Researcher: The binder covers a patch on a hemerythrin family protein from Geothrix, where the target's N-terminal loop lies beside a helical surface of mixed hydrophobic and charged residues. It is a minibinder of 76 residues.

The target sequence is: MPIAVWSSRYETGIDTIDTQHRALFDALNQLTEAFRTGTSEEHVKAGLNALLAYALEHFQTEEAYMRERAYPGLAAHLAEHERLVGKAQQLEEQFRGGKAVTMEVTIFLADLLAQHIDEYDLAMVRFLTVQPPTVTIQRL

The starting binder is: SPAEEALLRAAVLIEEFALEDAEVWRRFREWHKAVMEGDDDKIEEFFDYLRKKLSPEQAEELIKVLREYKRLMRAR

Co-folded model of the target and the binder:
Amino acid sequence: MPIAVWSSRYETGIDTIDTQHRALFDALNQLTEAFRTGTSEEHVKAGLNALLAYALEHFQTEEAYMRERAYPGLAAHLAEHERLVGKAQQLEEQFRGGKAVTMEVTIFLADLLAQHIDEYDLAMVRFLTVQPPTVTIQRL
Amino acid sequence: SPAEEALLRAAVLIEEFALEDAEVWRRFREWHKAVMEGDDDKIEEFFDYLRKKLSPEQAEELIKVLREYKRLMRAR
């Protein structure tokens, strides 16, 4: 069930980041499919925890790129990562407390990921890939 | 729960009617957020989009399920 459909709009052009984004989309879609197939709550919780751990690793990759290139938006992007980590921790605590993982949670996470890519990651990558001014200006 | 069942039915219908259309799924996720936030303008925006995107019969079937989900979530 493709709750998080990959499309070219999400492509950053950095192979590592695009690979990680695709893996996150695929994991969300697998979690959503689990609700149709009646997968056990234990497996669904394990899949969610693996997804959240991979998202943290992905954020560390982005942060390394931003520091390495002295991205001027680093502070705002880190604050966004901290906000998303906080939401992930709240969800994890609720599920440890016995709250069921639902399809609603997977839709919410897919929306957060897609919005994060659109609002933060694409802006970051455009800065990181800007070429020196040897490019001829085509329009005045 | 009845809300979860309605949400799953909506997603199954989207997969059936719009299969791999990334924009339909993106708008569905945004619609779900709009329901959680009580943003009625964005809720109706998705229904208008579906009426243009799908046949009248498909759009009516899907919107009926989406309205049921919205009703159940507002009753919580």

Modeller: Every structure and every change in binding here is computed, by a model that judges predicted interfaces, and none is measured. Each mutant is compared with the parent, meaning the best design so far, and mutations are always in the binder.

Researcher: What does E4D do in helix 1?

Modeller: Predicted binding is essentially unchanged. E4 rests against target T102, whereas the shorter aspartate hydrogen-bonds to the backbone of target M103. Binder L8 also trades its contact with target M103 for one with F35. These exchanges seem to balance out, and the parent keeps E4.

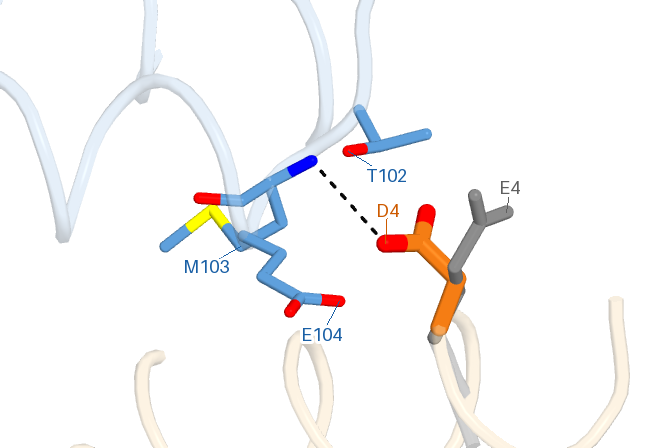
E4D is shown near target T102, M103 and E104, with the old side chain gray, the new one orange and target residues blue. Dashes in these pictures mark polar contacts in a single prediction; the description keeps to bonds found in a majority of the models.

Researcher: And H32K, in helix 2?

Modeller: The calculation strongly disfavors it. The H32 ring lies against target E104 and I107, but with lysine the binder cannot be placed reliably. A positive charge might look like a good partner for that glutamate, yet a flexible chain probably cannot replace the fit of a compact, flat ring. H32 stays.

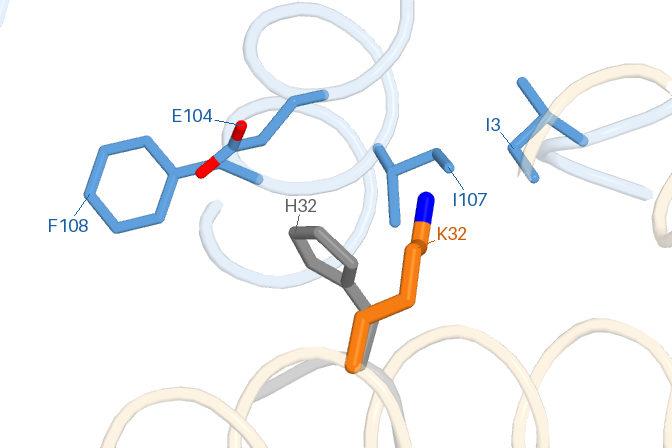
H32K is overlaid on the parent's pose beside target I3, E104, I107 and F108.

Researcher: How does L8M fare in helix 1?

Modeller: The modelled interface improves. Leucine touches target M1 and M103, and methionine keeps both while also reaching target F35 and R36. Its longer, unbranched side chain plausibly follows this largely nonpolar surface further than leucine can. L8M is carried forward in the new parent.

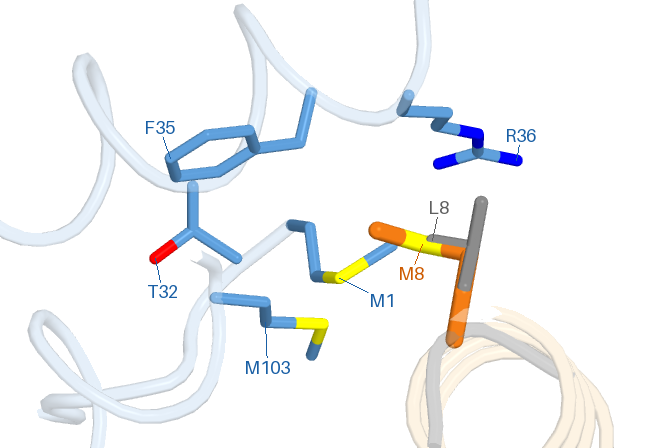
L8M is shown with target M1, T32, F35, R36 and M103.

Researcher: What happens with R29A in helix 2?

Modeller: Predicted binding is greatly reduced. R29 hydrogen-bonds to the backbone of target I3 and lies against I3, I107, A110 and D111, spanning the target's loop and helix. Alanine has neither the reach nor a side-chain donor, which may be why no dependable binding arrangement emerges.

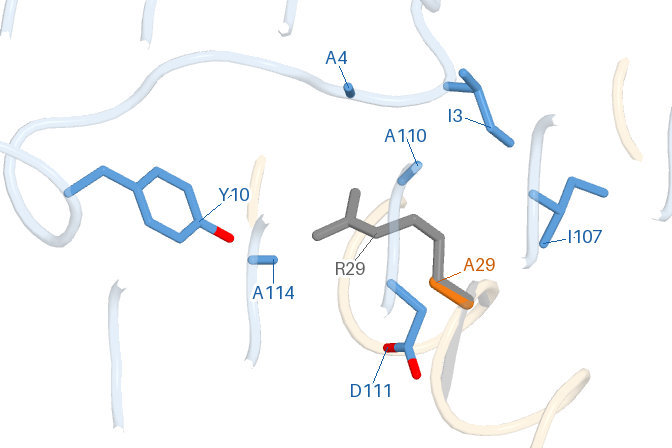
R29A is overlaid on the parent's pose with target I3, A4, Y10, I107, A110, D111 and A114.

Researcher: What about E15D in helix 1?

Modeller: It underperforms in silico. E15 touches target P2 and forms a salt bridge with target R36. Aspartate keeps the bridge but touches target M1 instead, while binder E4 loses target T102 and binder L7 loses target M103. Holding the bridge with a shorter side chain may pull helix 1 out of its preferred position.

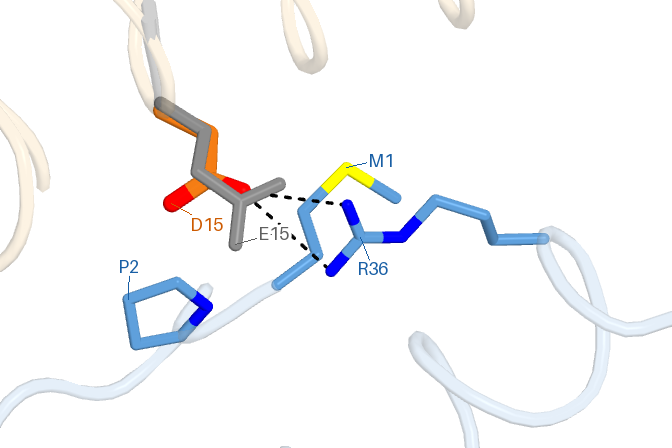
E15D appears alongside target M1, P2 and R36.

Researcher: How does the calculation treat A22L in helix 2?

Modeller: It is disfavored. The small methyl group of A22 sits against target V5, and the leucine mutant's placement is uncertain. I infer that the helix passes too close to the target's loop here to make use of a larger hydrophobic group.

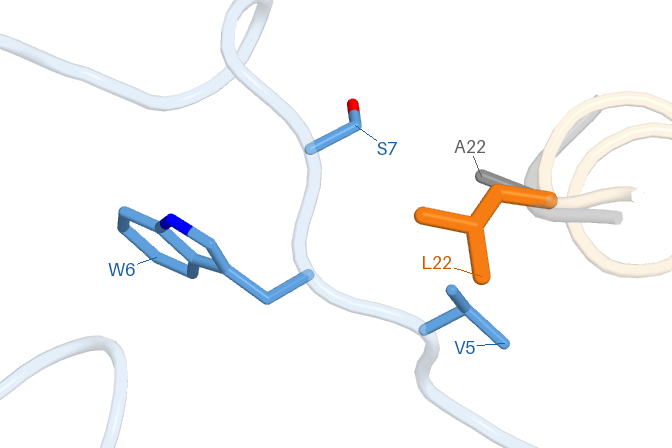
A22L is overlaid on the parent's pose near target V5, W6 and S7.

Researcher: One turn along that helix, what does W25I do?

Modeller: The modelled interface deteriorates sharply. Tryptophan spreads across target P2, I3 and V5, giving the N-terminal loop a broad platform. Isoleucine is also hydrophobic, but it probably covers too little of that stretch, and the prediction finds no convincing way to seat the mutant.

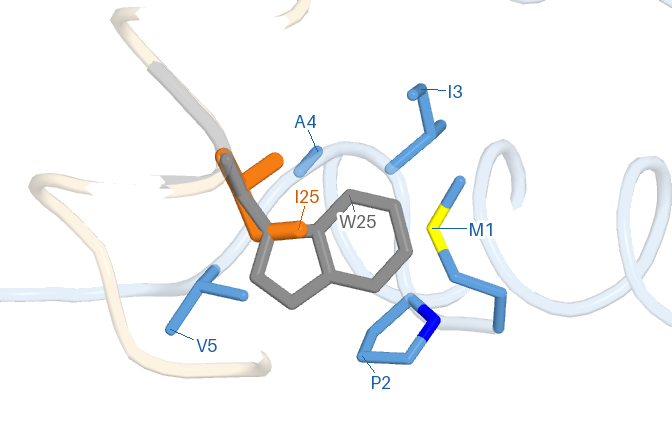
W25I is shown with target M1, P2, I3, A4 and V5.

Researcher: What does E4D do now that the parent carries M8?

Modeller: Predicted binding again stays about level. In this parent, E4 touches target T102 and hydrogen-bonds to the M103 backbone, but sits near the like charge of target E104. Aspartate touches target M103 and bonds to the backbones of both M103 and E104. Either acid seems able to accept backbone hydrogen bonds here, and E4 remains.

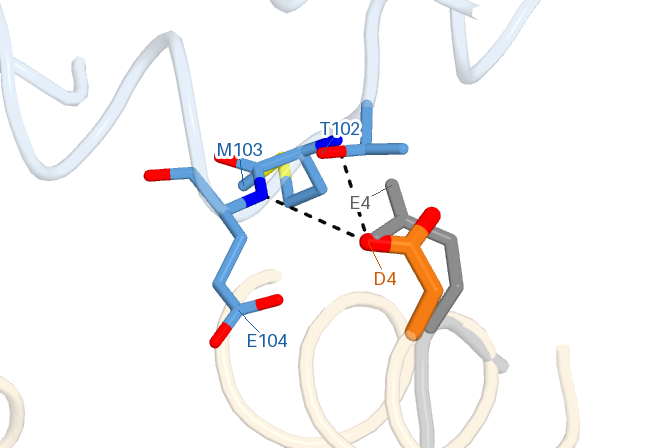
E4D is drawn next to target T102, M103 and E104.

Researcher: And W25F?

Modeller: This mutant underperforms by a wide margin in silico. Where tryptophan covers target P2, I3 and V5, phenylalanine gives no trustworthy complex. Being aromatic is apparently insufficient, and the size and shape of the two-ring indole probably matter.

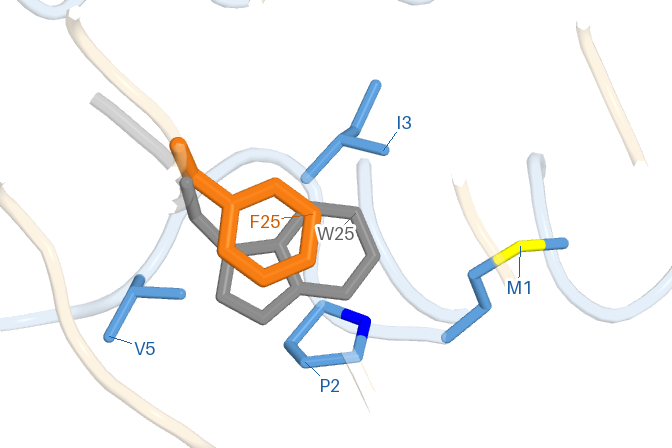
W25F appears with target M1, P2, I3 and V5.

Researcher: Back in helix 1, what comes of E15F?

Modeller: Predicted binding drops steeply. Glutamate contacts target P2 and pairs with target R36, whereas phenylalanine cannot form a salt bridge and leaves the binder's position unresolved. Taken with E15D, this suggests that the site needs both the negative charge and the length of glutamate.

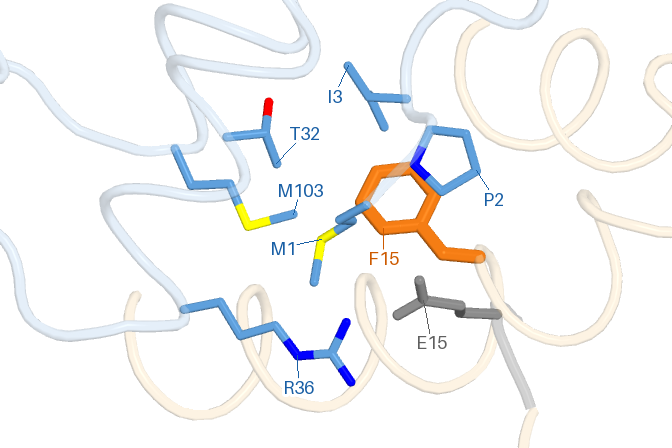
E15F is overlaid on the parent's pose among target M1, P2, I3, T32, R36 and M103.

Researcher: What about R76Y, in the loop at the binder's C-terminus?

Modeller: The modelled interface deteriorates. R76 makes a salt bridge with target E104, while tyrosine finds no lasting contact with the target. Binder E4 also loses target T102, and binder E15 comes near the like charge of target E33. Losing the charge pair is the simplest explanation, though those distant shifts may contribute.

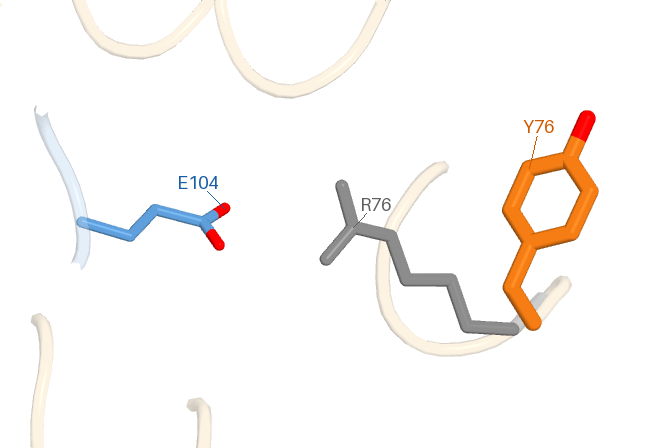
R76Y is shown with target E104.

Researcher: How does R29K compare with the parent?

Modeller: It is heavily disfavored by the calculation. Lysine keeps the charge, but no reliable arrangement replaces arginine's hydrogen bond to the target I3 backbone and its contacts with I3, I107, A110 and D111. Since alanine also falls short, the flat guanidinium group, with its reach and several donors, likely matters beyond charge alone.

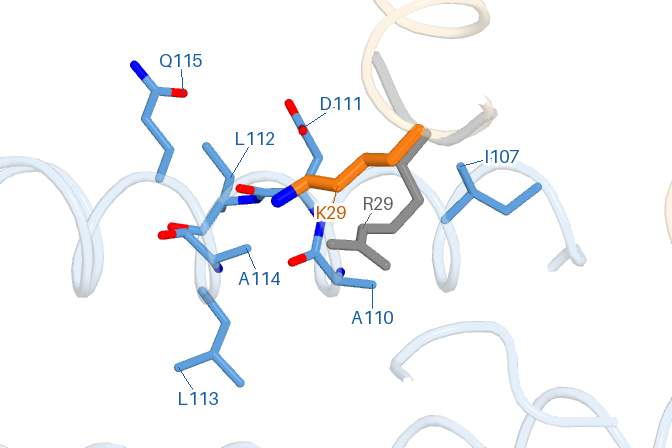
R29K is overlaid on the parent's pose with target I107, A110, D111, L112, L113, A114 and Q115.

Researcher: And next door in helix 2, F28I?

Modeller: There is a large reduction in predicted binding. F28 contacts target I3 and I107, a hydrophobic pair where the loop meets the helix. With isoleucine the model cannot settle on a bound position. The shorter, branched side chain presumably fails to fill that junction as the ring does.

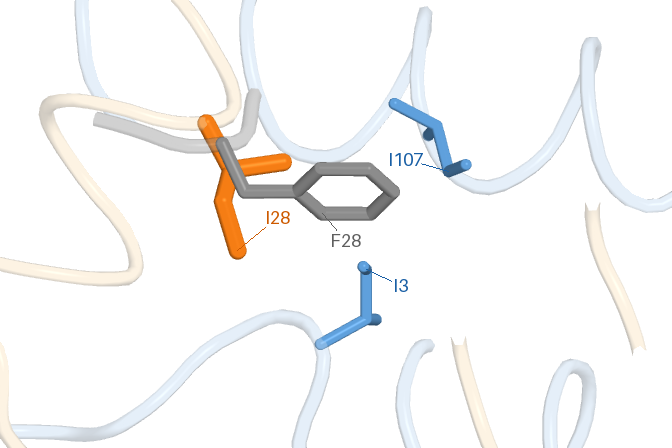
F28I is overlaid on the parent's pose beside target I3 and I107.

Researcher: What is the result for A22I?

Modeller: It underperforms badly in silico. Alanine fits against target V5, while isoleucine, like leucine, yields no well-defined complex. Both results point to limited room. Isoleucine also branches close to the backbone, which could make it especially awkward in a tightly apposed helix.

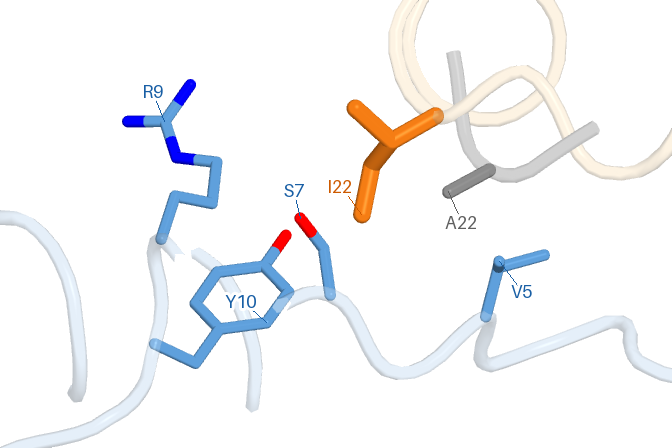
A22I is drawn with target V5, S7, R9 and Y10.

Researcher: Over in helix 4, what does M73Y do?

Modeller: The modelled interface improves greatly. Methionine and tyrosine both only graze target E104, so direct contact does not explain it. Elsewhere, binder E4 gains a hydrogen bond to the target E104 backbone, binder M36 meets target F108, and binder Y69 settles against target E104. The larger ring may adjust how the binder's helices sit together. M73Y joins L8M in the parent.

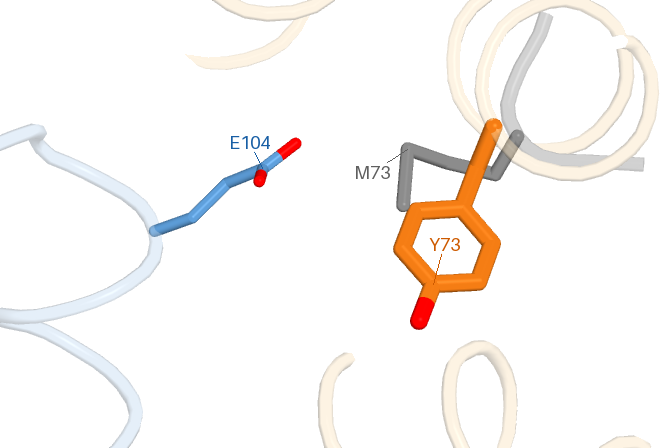
M73Y appears with target E104.

Researcher: What about K33R in helix 2?

Modeller: It outperforms the parent in silico. Lysine hydrogen-bonds to target Q115. Arginine keeps that bond, adds a salt bridge to target D111 and lies against both residues. Its broader charged group seems suited to engaging the two neighbors at once. The parent now carries L8M+K33R+M73Y.

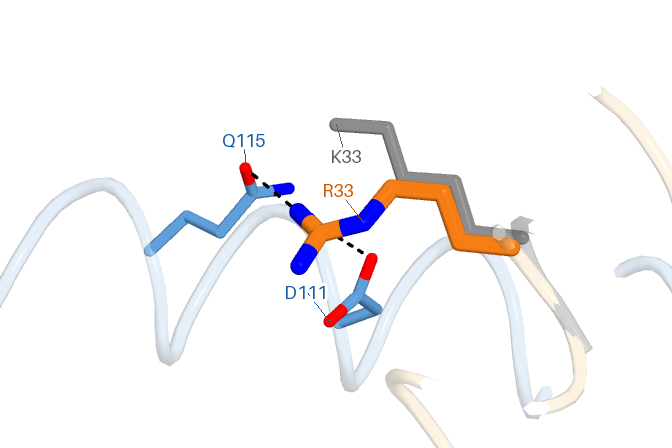
K33R is shown beside target D111 and Q115.

Researcher: How does E4F fare on that parent?

Modeller: The calculation disfavors it strongly. Here E4 touches target T102 and M103 and hydrogen-bonds to the backbones of M103 and E104. Phenylalanine removes the like-charge pairing with target E104, but its ring cannot make those bonds, and its binding mode is unclear. Given that aspartate is tolerated on earlier parents, backbone bonding probably outweighs the repulsion.

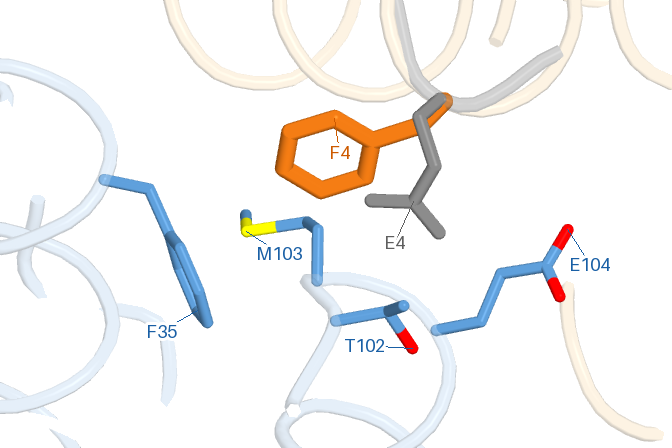
E4F is overlaid on the parent's pose near target F35, T102, M103 and E104.

Researcher: And H32K in this background?

Modeller: Predicted binding is again far lower. Histidine still rests on target E104 and I107, and the lysine mutant again lacks a credible placement. The contacts gained elsewhere apparently do not compensate for losing this ring.

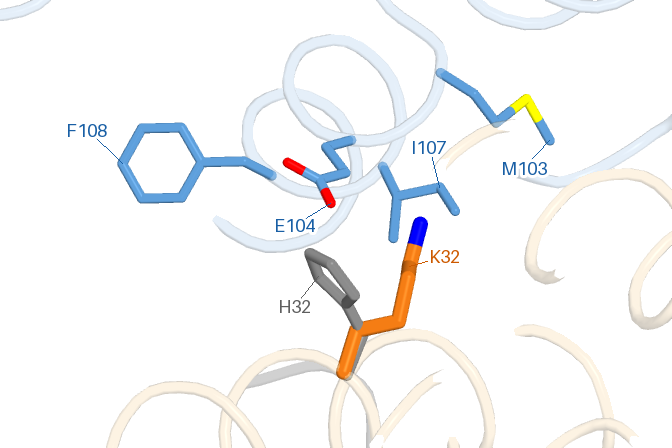
H32K is overlaid on the parent's pose with target M103, E104, I107 and F108.

Researcher: What happens with W25P?

Modeller: The modelled interface deteriorates severely. Proline still touches target I3 and V5 but loses tryptophan's contact with target P2, and the salt bridge from binder E15 to target R36 disappears. Like the other replacements here, it offers less surface. It also lacks a backbone amide hydrogen and may distort helix 2.

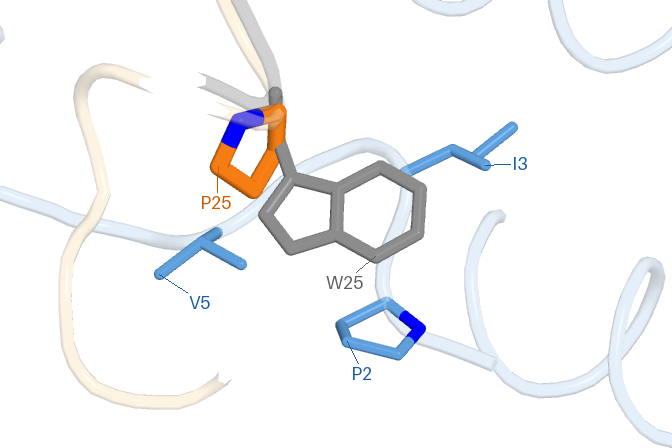
W25P is drawn with target P2, I3 and V5.

Researcher: Which design comes out best overall?

Modeller: The one carrying L8M+K33R+M73Y, which far outperforms the starting binder in silico and has a confidently predicted interface.

Its sequence is: SPAEEALMRAAVLIEEFALEDAEVWRRFREWHRAVMEGDDDKIEEFFDYLRKKLSPEQAEELIKVLREYKRLYRAR

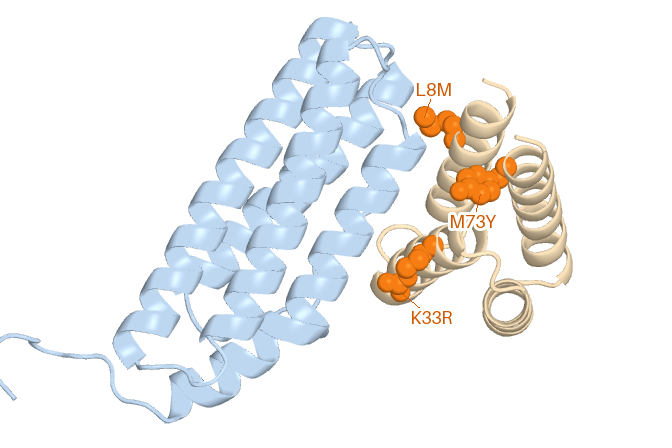
The whole final complex is shown with the target pale blue, the binder pale orange and the side chains of L8M+K33R+M73Y as orange spheres.

Researcher: So what does this target want from a binder?

Modeller: The predictions favor a closely fitted core on helix 2. That means a small A22 against target V5, a broad W25 across the target's N-terminal loop, and the rings of F28 and H32 on target I107. Position 29 calls for arginine, which links the target I3 backbone to the helical surface around I107 and D111.

Around that core, they favor a flexible hydrophobic M8 against target M1 and F35, and an acid at position 4 to accept bonds from the target backbone. Charged partners with enough reach complete the rim: binder E15 for target R36, binder R33 for target D111 and Q115, and binder R76 for target E104. Tyrosine is strongly favored at 73, probably through an indirect effect.

They argue against adding bulk at 22, shrinking the aromatics at 25 and 28, and putting aromatic rings in place of the charges at 4, 15 or 76. Lysine is a poor substitute at 29 and 32, as is aspartate at 15. On this surface, predicted binding depends on a side chain's shape and reach as well as its chemical class.